User: The target is a helix-turn-helix transcriptional regulator from Synergistes jonesii. How does this 90-residue minibinder sit on it?

Target: MLADKIRTRRKVLGISQQQLAKISGIAQSSISRYETGEADISLNYILKFAEVLECSPAYLISEELGLDAEQAKTPITKKELTALRTYAKEILAIVGE

Starting design: SRRKRERIIELIEKMIEIAKGKNRALARALKLLLSIVKASGGELEIVKELIEFFMERFYKGKIPKDEEEAEEELREFERRVDRVLRRHAR

The predicted pose of the binder on its target:
Amino acid sequence: MLADKIRTRRKVLGISQQQLAKISGIAQSSISRYETGEADISLNYILKFAEVLECSPAYLISEELGLDAEQAKTPITKKELTALRTYAKEILAIVGE
Amino acid sequence: SRRKRERIIELIEKMIEIAKGKNRALARALKLLLSIVKASGGELEIVKELIEFFMERFYKGKIPKDEEEAEEELREFERRVDRVLRRHAR
Repeated sequence: MLADKIRTRRKVLGISQQQLAKISGIAQSSISRYETGEADISLNYILKFAEVLECSPAYLISEELGLDAEQAKTPITKKELTALRTYAKEILAIVGE
Repeated sequence: SRRKRERIIELIEKMIEIAKGKNRALARALKLLLSIVKASGGELEIVKELIEFFMERFYKGKIPKDEEEAEEELREFERRVDRVLRRHAR
């Protein structure tokens, strides 16, 4: 989870929540809530944390998934590939409006 | 564009359901994209660039054949995410 990754990176760097607040310019109370998962974190703050915590934004925003435990028994079919293509094209149409 | 963002989320979720249990790296890439869309707050420029890259790597160039190829595509996507996000932070 993002909250766990922020806490882990902070402890690796050996800094307190108060020190992270000072460096990042983000209120300590907000950092406490982010690290407990009690509040959502905006993209701008994720980017600030990535800079201060010296890590990849993608690392911070990515979530560890239970998908690894799923049994991958069948390949993606041609019908499913067509559906993926269609959904992706729909997204592109929306963002291009 | 709150309505646009919600529709995009819905579409990505449908794509994840297809990949889930079949191609772990593809599902992870789509989940990362979903997380970015949810965190962006309706700023579609970031989403557009990442969707275009996803289409070029995962869709137009064929679905990866095996887990190693899929993991490499996932790492390439993650590097692009970092580049795009850092550019928009300025």

Advisor: All structures and outcomes here are computed, and none has been checked by experiment. The binder has four helices. Helices 1 and 3 lie against the target's C-terminal helix, covering Leu84, Tyr87, Ala88, Ile91, Leu92, Ile94 and Val95, with salt bridges from helix 1 at the edge. Helices 2 and 4 meet a second patch, around the target's Leu43, Pro57, Ala58 and Ile61. This design is the initial reference.

User: What does L32H+I36M+Y59Q+D82V do?

Advisor: It scores below the reference. The binder's Asp82 hydrogen-bonds to the target's Ser56 and the backbone of Ala58, which valine cannot do. His32 gives up the leucine's contact with target Ile61, Met36 adds target Leu43, and position 59 shifts from target Arg85 to Lys89. The lost hydrogen bonds are a plausible cause, though no substitution is isolated.

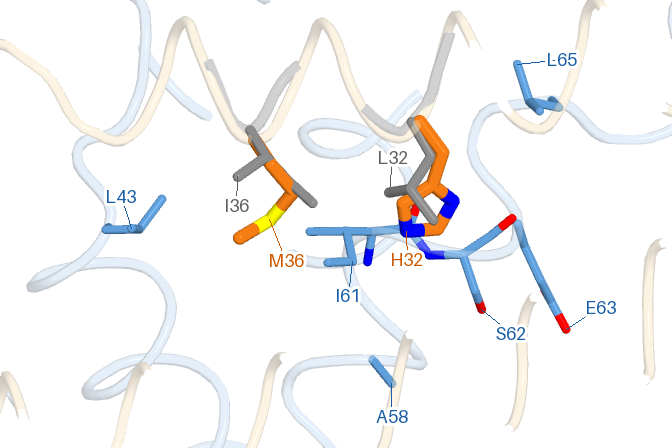
L32H and I36M near target Leu43, Ile61 and Ser62, with old side chains gray, new ones orange and target residues blue. In every panel, a dashed line is a polar contact in that particular model; a bond that most other predictions lack is treated as absent in the text.

User: And M15Y+E52I+Y59E+L85Y?

Advisor: This variant is far less likely to bind, by the model. No reliable pose emerges, so only the old contacts can be read. The binder's Met15 lies against target Leu84, Tyr87 and Ala88, and its Leu85 against target Leu43, Leu47 and Pro57. Enlarging both might disturb both patches at once.

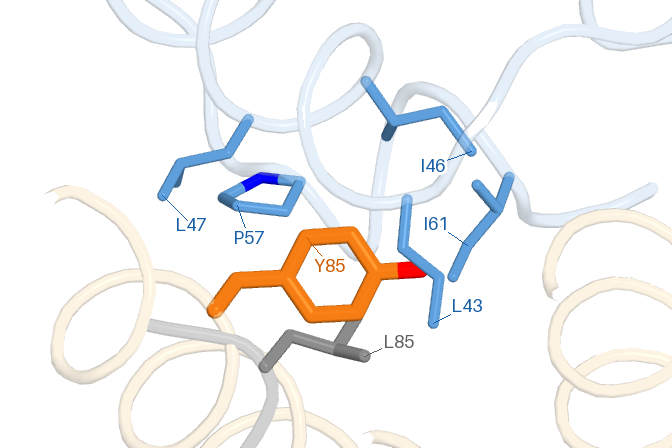
L85Y beside target Leu43, Leu47 and Pro57.

User: How does A39V+K65E fare?

Advisor: It is predicted to be beneficial and becomes the reference. At the binder's position 39, valine keeps the alanine's contact with target Leu43 and reaches Ile46 too, although the backbone hydrogen bond to Leu43 goes. Glu65, in a binder loop, only grazes target Pro75, so the extra nonpolar packing is the likelier explanation.

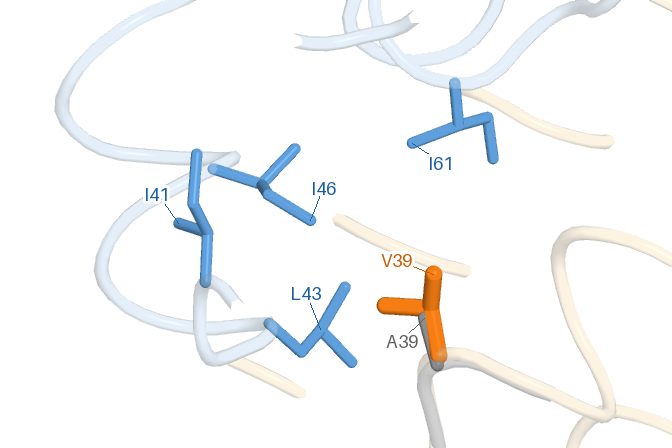
A39V among target Leu43, Ile46 and Ile61.

User: What about K14Q+F58W?

Advisor: The pair is predicted to be neutral, so the reference stays. The binder's Gln14 rests on target Tyr87 as the lysine does, suggesting that this contact needs no positive charge. Neither aromatic at binder position 58 steadily touches the target.

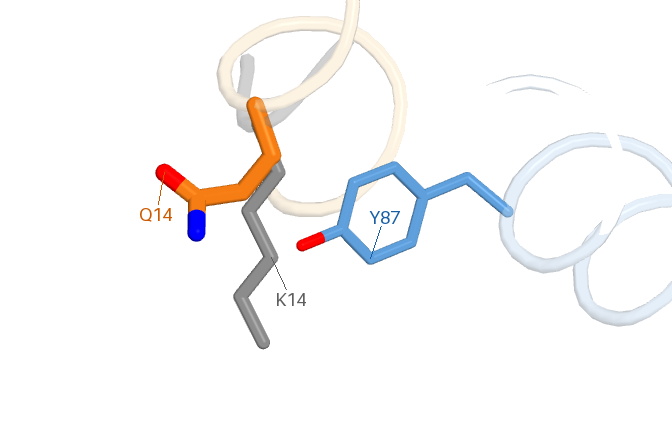
K14Q beside target Tyr87.

User: What happens with E78I+V81W, both in helix 4?

Advisor: The calculation disfavors it. The binder's Glu78 and Val81 both contact target Ala58, whereas Ile78 hardly reaches it and Trp81 makes no lasting contact. The salt bridge from binder Lys31 to target Glu63 also disappears. Added hydrophobicity apparently buys nothing without a fit.

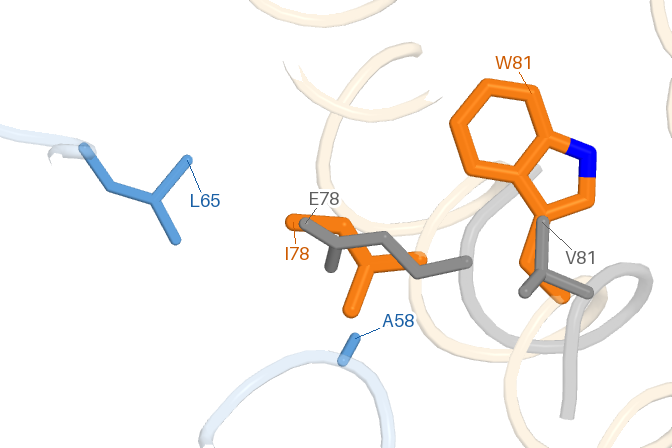
E78I and V81W near target Ala58 and Leu65.

User: And K14I+S35R?

Advisor: It scores far below the reference. The binder's Ile14 still meets target Tyr87, and its Arg35 keeps the serine's hydrogen bond to the backbone of target Ile61. Elsewhere, binder residues 20, 21 and 27 lose their hold on target Ala69, Lys73 and Leu65. The local contacts do not explain so large a drop.

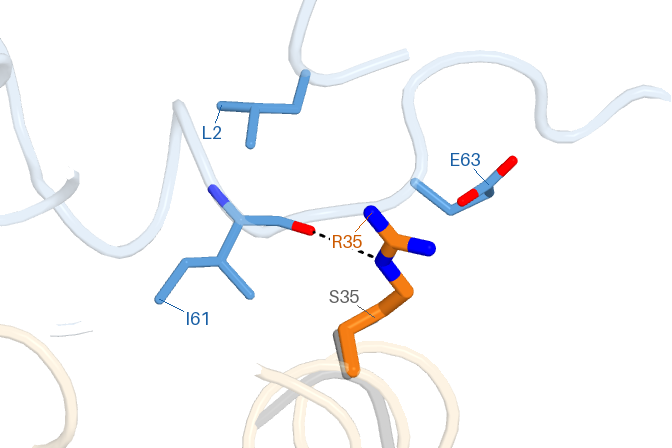
S35R near target Leu2, Ile61 and Glu63.

User: How does S35E+L44S+L85Y+A89L compare?

Advisor: It is computed to be unfavorable. The binder's Glu35 loses the hydrogen bond to target Ile61 and puts a negative charge near target Glu63, while its Ser44 gives up the leucine's packing on target Val95. These costs may outweigh the wider reach of binder Tyr85, which adds target Leu47, Pro57 and Ile61. Position 89 touches target Leu47 either way.

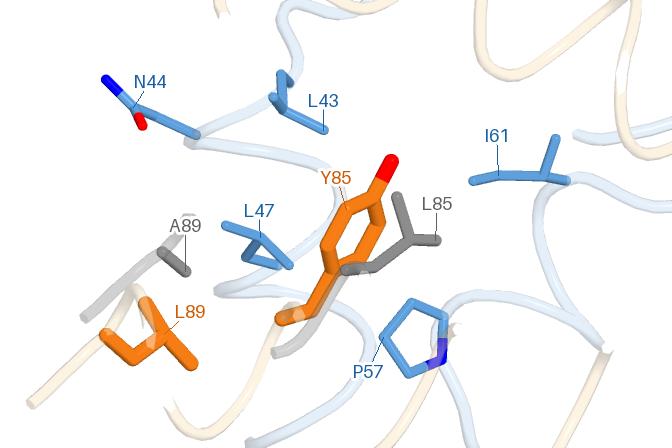
L85Y and A89L near target Leu43, Leu47, Pro57 and Ile61.

User: What comes of L11A+R28K+I51V+A70K?

Advisor: This variant scores above the reference and replaces it. The binder's Ala11 keeps target Ile91 but releases Tyr87 and Glu90, and its Val51 trades target Ile91 for Ala88 while holding Leu92. Binder Lys28 only brushes target Leu65, and position 70 stays off the interface. Meanwhile, binder Ile12 gains target Ile91, and Lys4 and Arg7 engage target Glu97. Smaller side chains may let the helices settle better, but the credit belongs to the set.

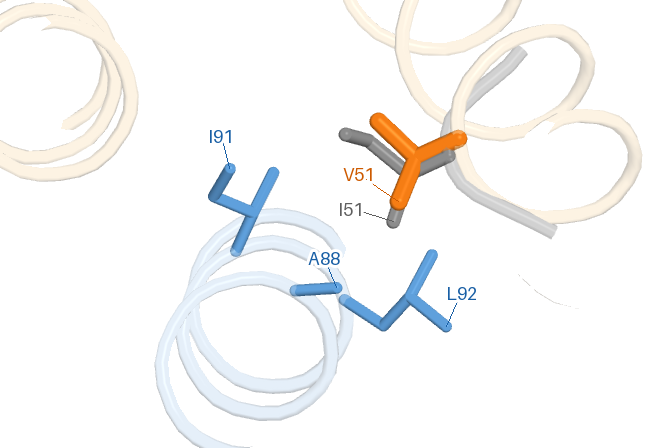
I51V facing target Ala88, Ile91 and Leu92.

User: And M15W+K48F?

Advisor: It is predicted to be strongly deleterious. Unlike the methionine, the binder's Trp15 misses target Tyr87, touching Ala88 and Ile91 alongside Leu84. Binder Phe48 adds target Leu92 to Val95, but Tyr59 loses a hydrogen bond to target Arg85. Two rigid rings may be too bulky against this helix.

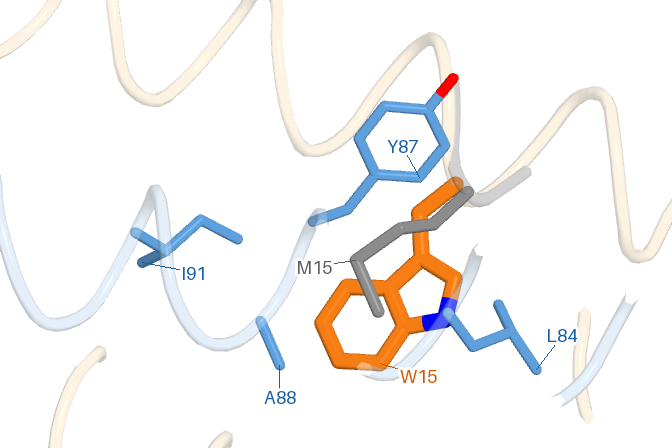
M15W among target Leu84, Tyr87, Ala88 and Ile91.

User: What does R24V+V39Y do?

Advisor: It scores level with the reference, which stays. The binder's Tyr39 exchanges target Leu43 for Leu2, Ile46 and Ile61, and position 24 moves from target Ala69 to Glu70. Binder Ser40 loses its backbone hydrogen bond to target Leu43. There seems to be room for a ring here, without net gain.

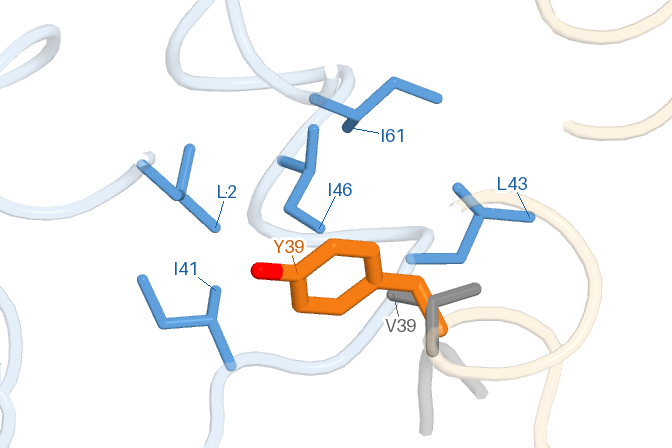
V39Y near target Leu2, Leu43, Ile46 and Ile61.

User: How about I36V+R90Q?

Advisor: The calculation favors it, making it the new reference. The binder's Val36 only skims target Ile61, on which the isoleucine packs, and position 90 has no steady contact either way. Any benefit looks indirect: binder Met15 gains target Ala88, Ala27 gains target Leu65, and Val39 shifts from target Leu43 to Ile46.

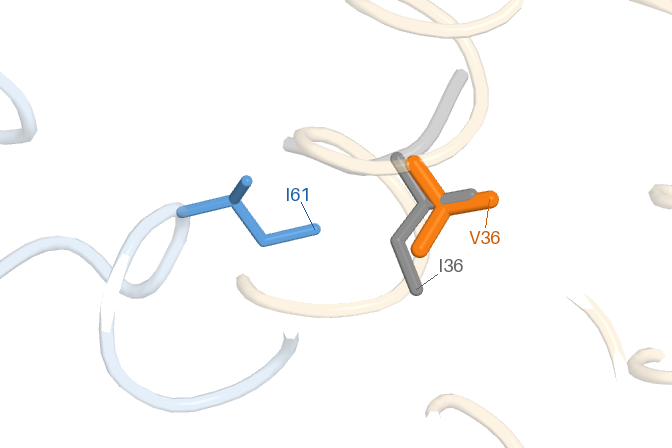
I36V beside target Ile61.

User: And A19H+L26F?

Advisor: By the model, it is less likely to bind. The binder's His19 reaches target Ile76 and Leu84, which the alanine does not, but Phe26 loses the leucine's light touch on the same pair. Binder Lys22 also stops packing on target Glu80. The histidine may displace its neighbors more than it adds.

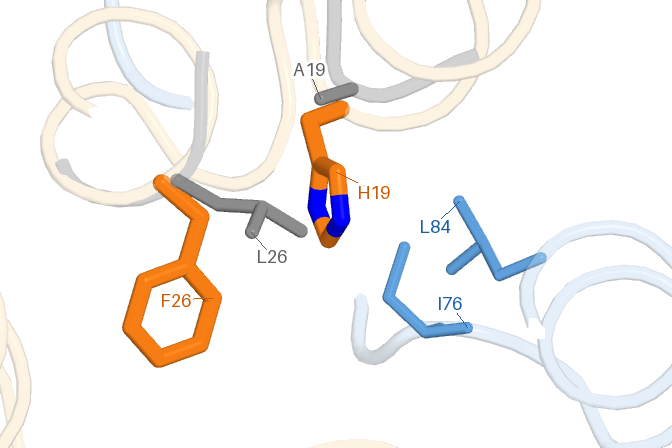
A19H and L26F near target Ile76 and Leu84.

User: What about G21W+K22L, in the loop after helix 1?

Advisor: This pair is computed to be unfavorable. The binder's Leu22 still lies against target Ile76 and Glu80 but cannot form the lysine's salt bridge with Glu80. Binder Trp21, like the glycine, merely grazes the target loop from Gln71 to Thr74. Losing the charge pair or glycine's flexibility could account for it.

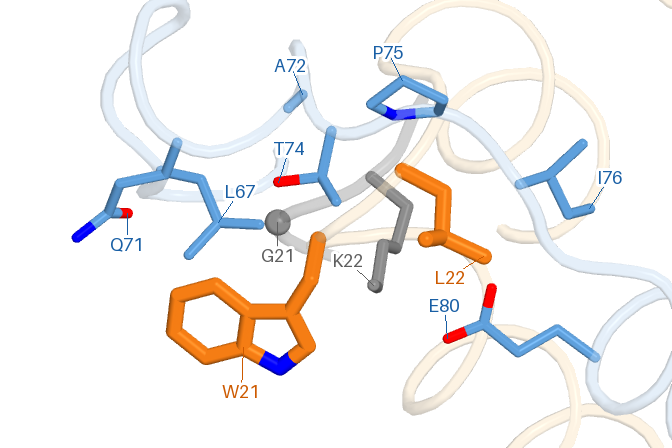
G21W and K22L near target Gln71 to Ile76 and Glu80.

User: How does R7N+M15I fare?

Advisor: It falls below the reference in score. The binder's Arg7 packs on target Ile94 and pairs with Glu97, whereas the short, neutral asparagine loses the salt bridge and most of the packing. Binder Ile15 keeps target Leu84 and Tyr87 but misses Ala88. Both positions seem to need their reach.

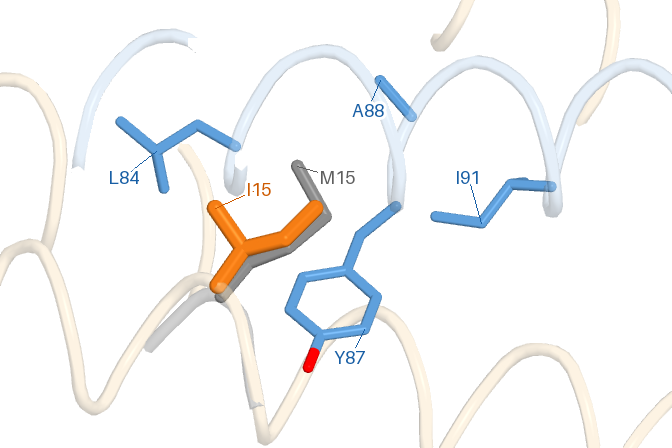
M15I among target Leu84, Tyr87, Ala88 and Ile91.

User: And K4D+A11L+K70S+D82E?

Advisor: The calculation strongly disfavors it. The binder's Asp4 loses the lysine's contacts with target Glu97, as might be expected of two acids. Restoring binder Leu11 recovers target Tyr87 and Glu90, and Arg7 switches its salt bridge from target Glu97 to Glu90. Binder Glu82 keeps the aspartate's charge but loses target Ser56 and the hydrogen bond to Ala58, while position 70 remains out of contact. Polar anchors thus weaken on both patches.

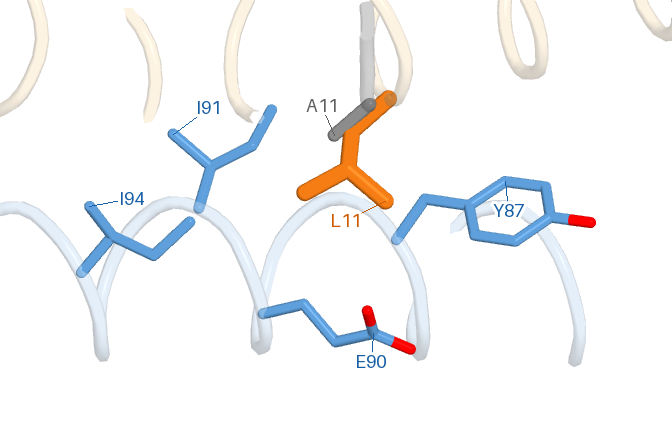
A11L near target Tyr87, Glu90, Ile91 and Ile94.

User: What happens with A11P+L30N+V51M+V81E?

Advisor: It is computed to be highly unfavorable. The binder's Pro11 adds target Tyr87 and Glu90 to Ile91, but proline tends to disrupt a helix. Binder Met51 meets the same target Ala88 and Leu92 as the valine. The polar Asn30 and Glu81 loosen the binder's contacts with target Leu84 and Ala58, respectively. Damage to the fold may contribute.

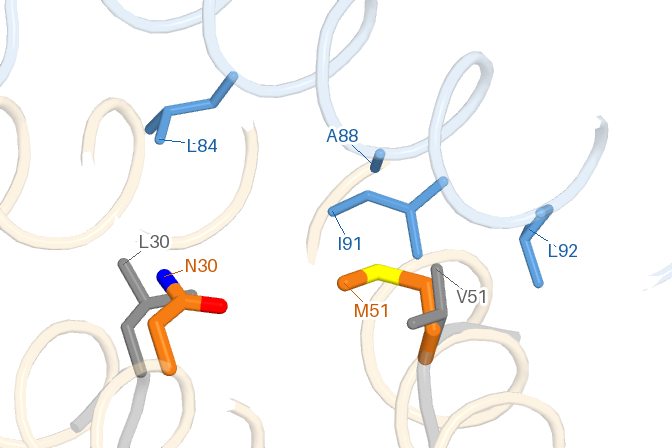
V51M and L30N near target Leu84, Ala88 and Leu92.

User: And K14E+D82P?

Advisor: Its score is well below that of the reference. The binder's Glu14 still rests on target Tyr87. Binder Pro82 touches target Pro57 and Ala58 but loses Ser56 and the aspartate's hydrogen bond, and it may strain helix 4. The glutamate's share of the effect cannot be separated.

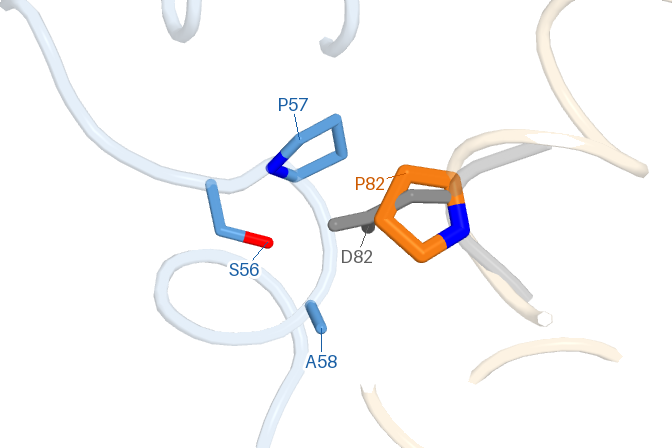
D82P beside target Ser56, Pro57 and Ala58.

User: What does I8V+R86Y do?

Advisor: It is predicted to be neutral and is not carried forward. The binder's Val8 covers target Ile91 and Ile94 just as the isoleucine does. Binder Tyr86 keeps the arginine's contact with target Pro57 and adds Leu47, without apparent benefit.

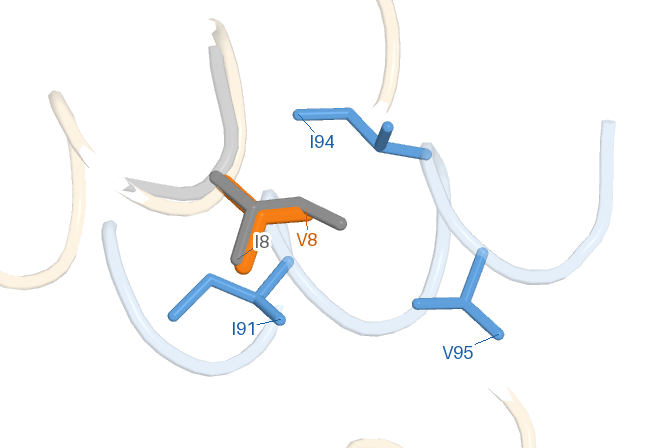
I8V facing target Ile91, Ile94 and Val95.

User: Which design is best overall?

Advisor: The one carrying L11A+R28K+I36V+A39V+I51V+K65E+A70K+R90Q. It scores far above the starting design, and its interface is predicted with confidence.

Final design: SRRKRERIIEAIEKMIEIAKGKNRALAKALKLLLSVVKVSGGELEIVKELVEFFMERFYKGKIPEDEEEKEEELREFERRVDRVLRRHAQ

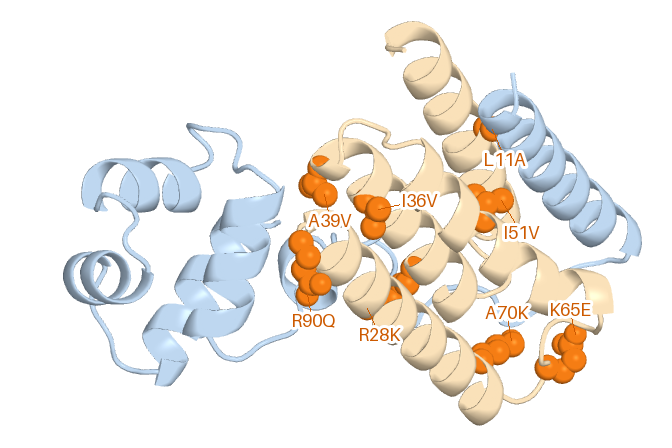
The final complex, with the target pale blue, the binder pale orange and side chains that differ from the start as orange spheres.

User: So what does this target want from a binder?

Advisor: The predictions favor modestly sized nonpolar side chains against the target's C-terminal helix: isoleucine or valine at binder position 8, alanine at 11, methionine at 15, isoleucine at 18, leucine at 44 and valine at 51. On the second patch, around target Leu43, Ile46, Ala58 and Ile61, they favor the binder's Leu32, Val39, Val81 and Leu85, with a small Val36 and Ser35 hydrogen-bonding to the target backbone.

At the rim, they favor basic residues at binder positions 4, 7, 22 and 31, facing target Glu97, Glu80 and Glu63. The binder's Asp82 looks worth keeping for its hydrogen bond to target Ala58, since variants with valine, glutamate or proline there all score lower.

They disfavor rings at binder position 15, tryptophan at 81, prolines within helices, and acids at 4 or 35 near the target's glutamates. Every variant combines substitutions, so these preferences are inferences, but added bulk and extra contacts alone do not reliably improve predicted binding.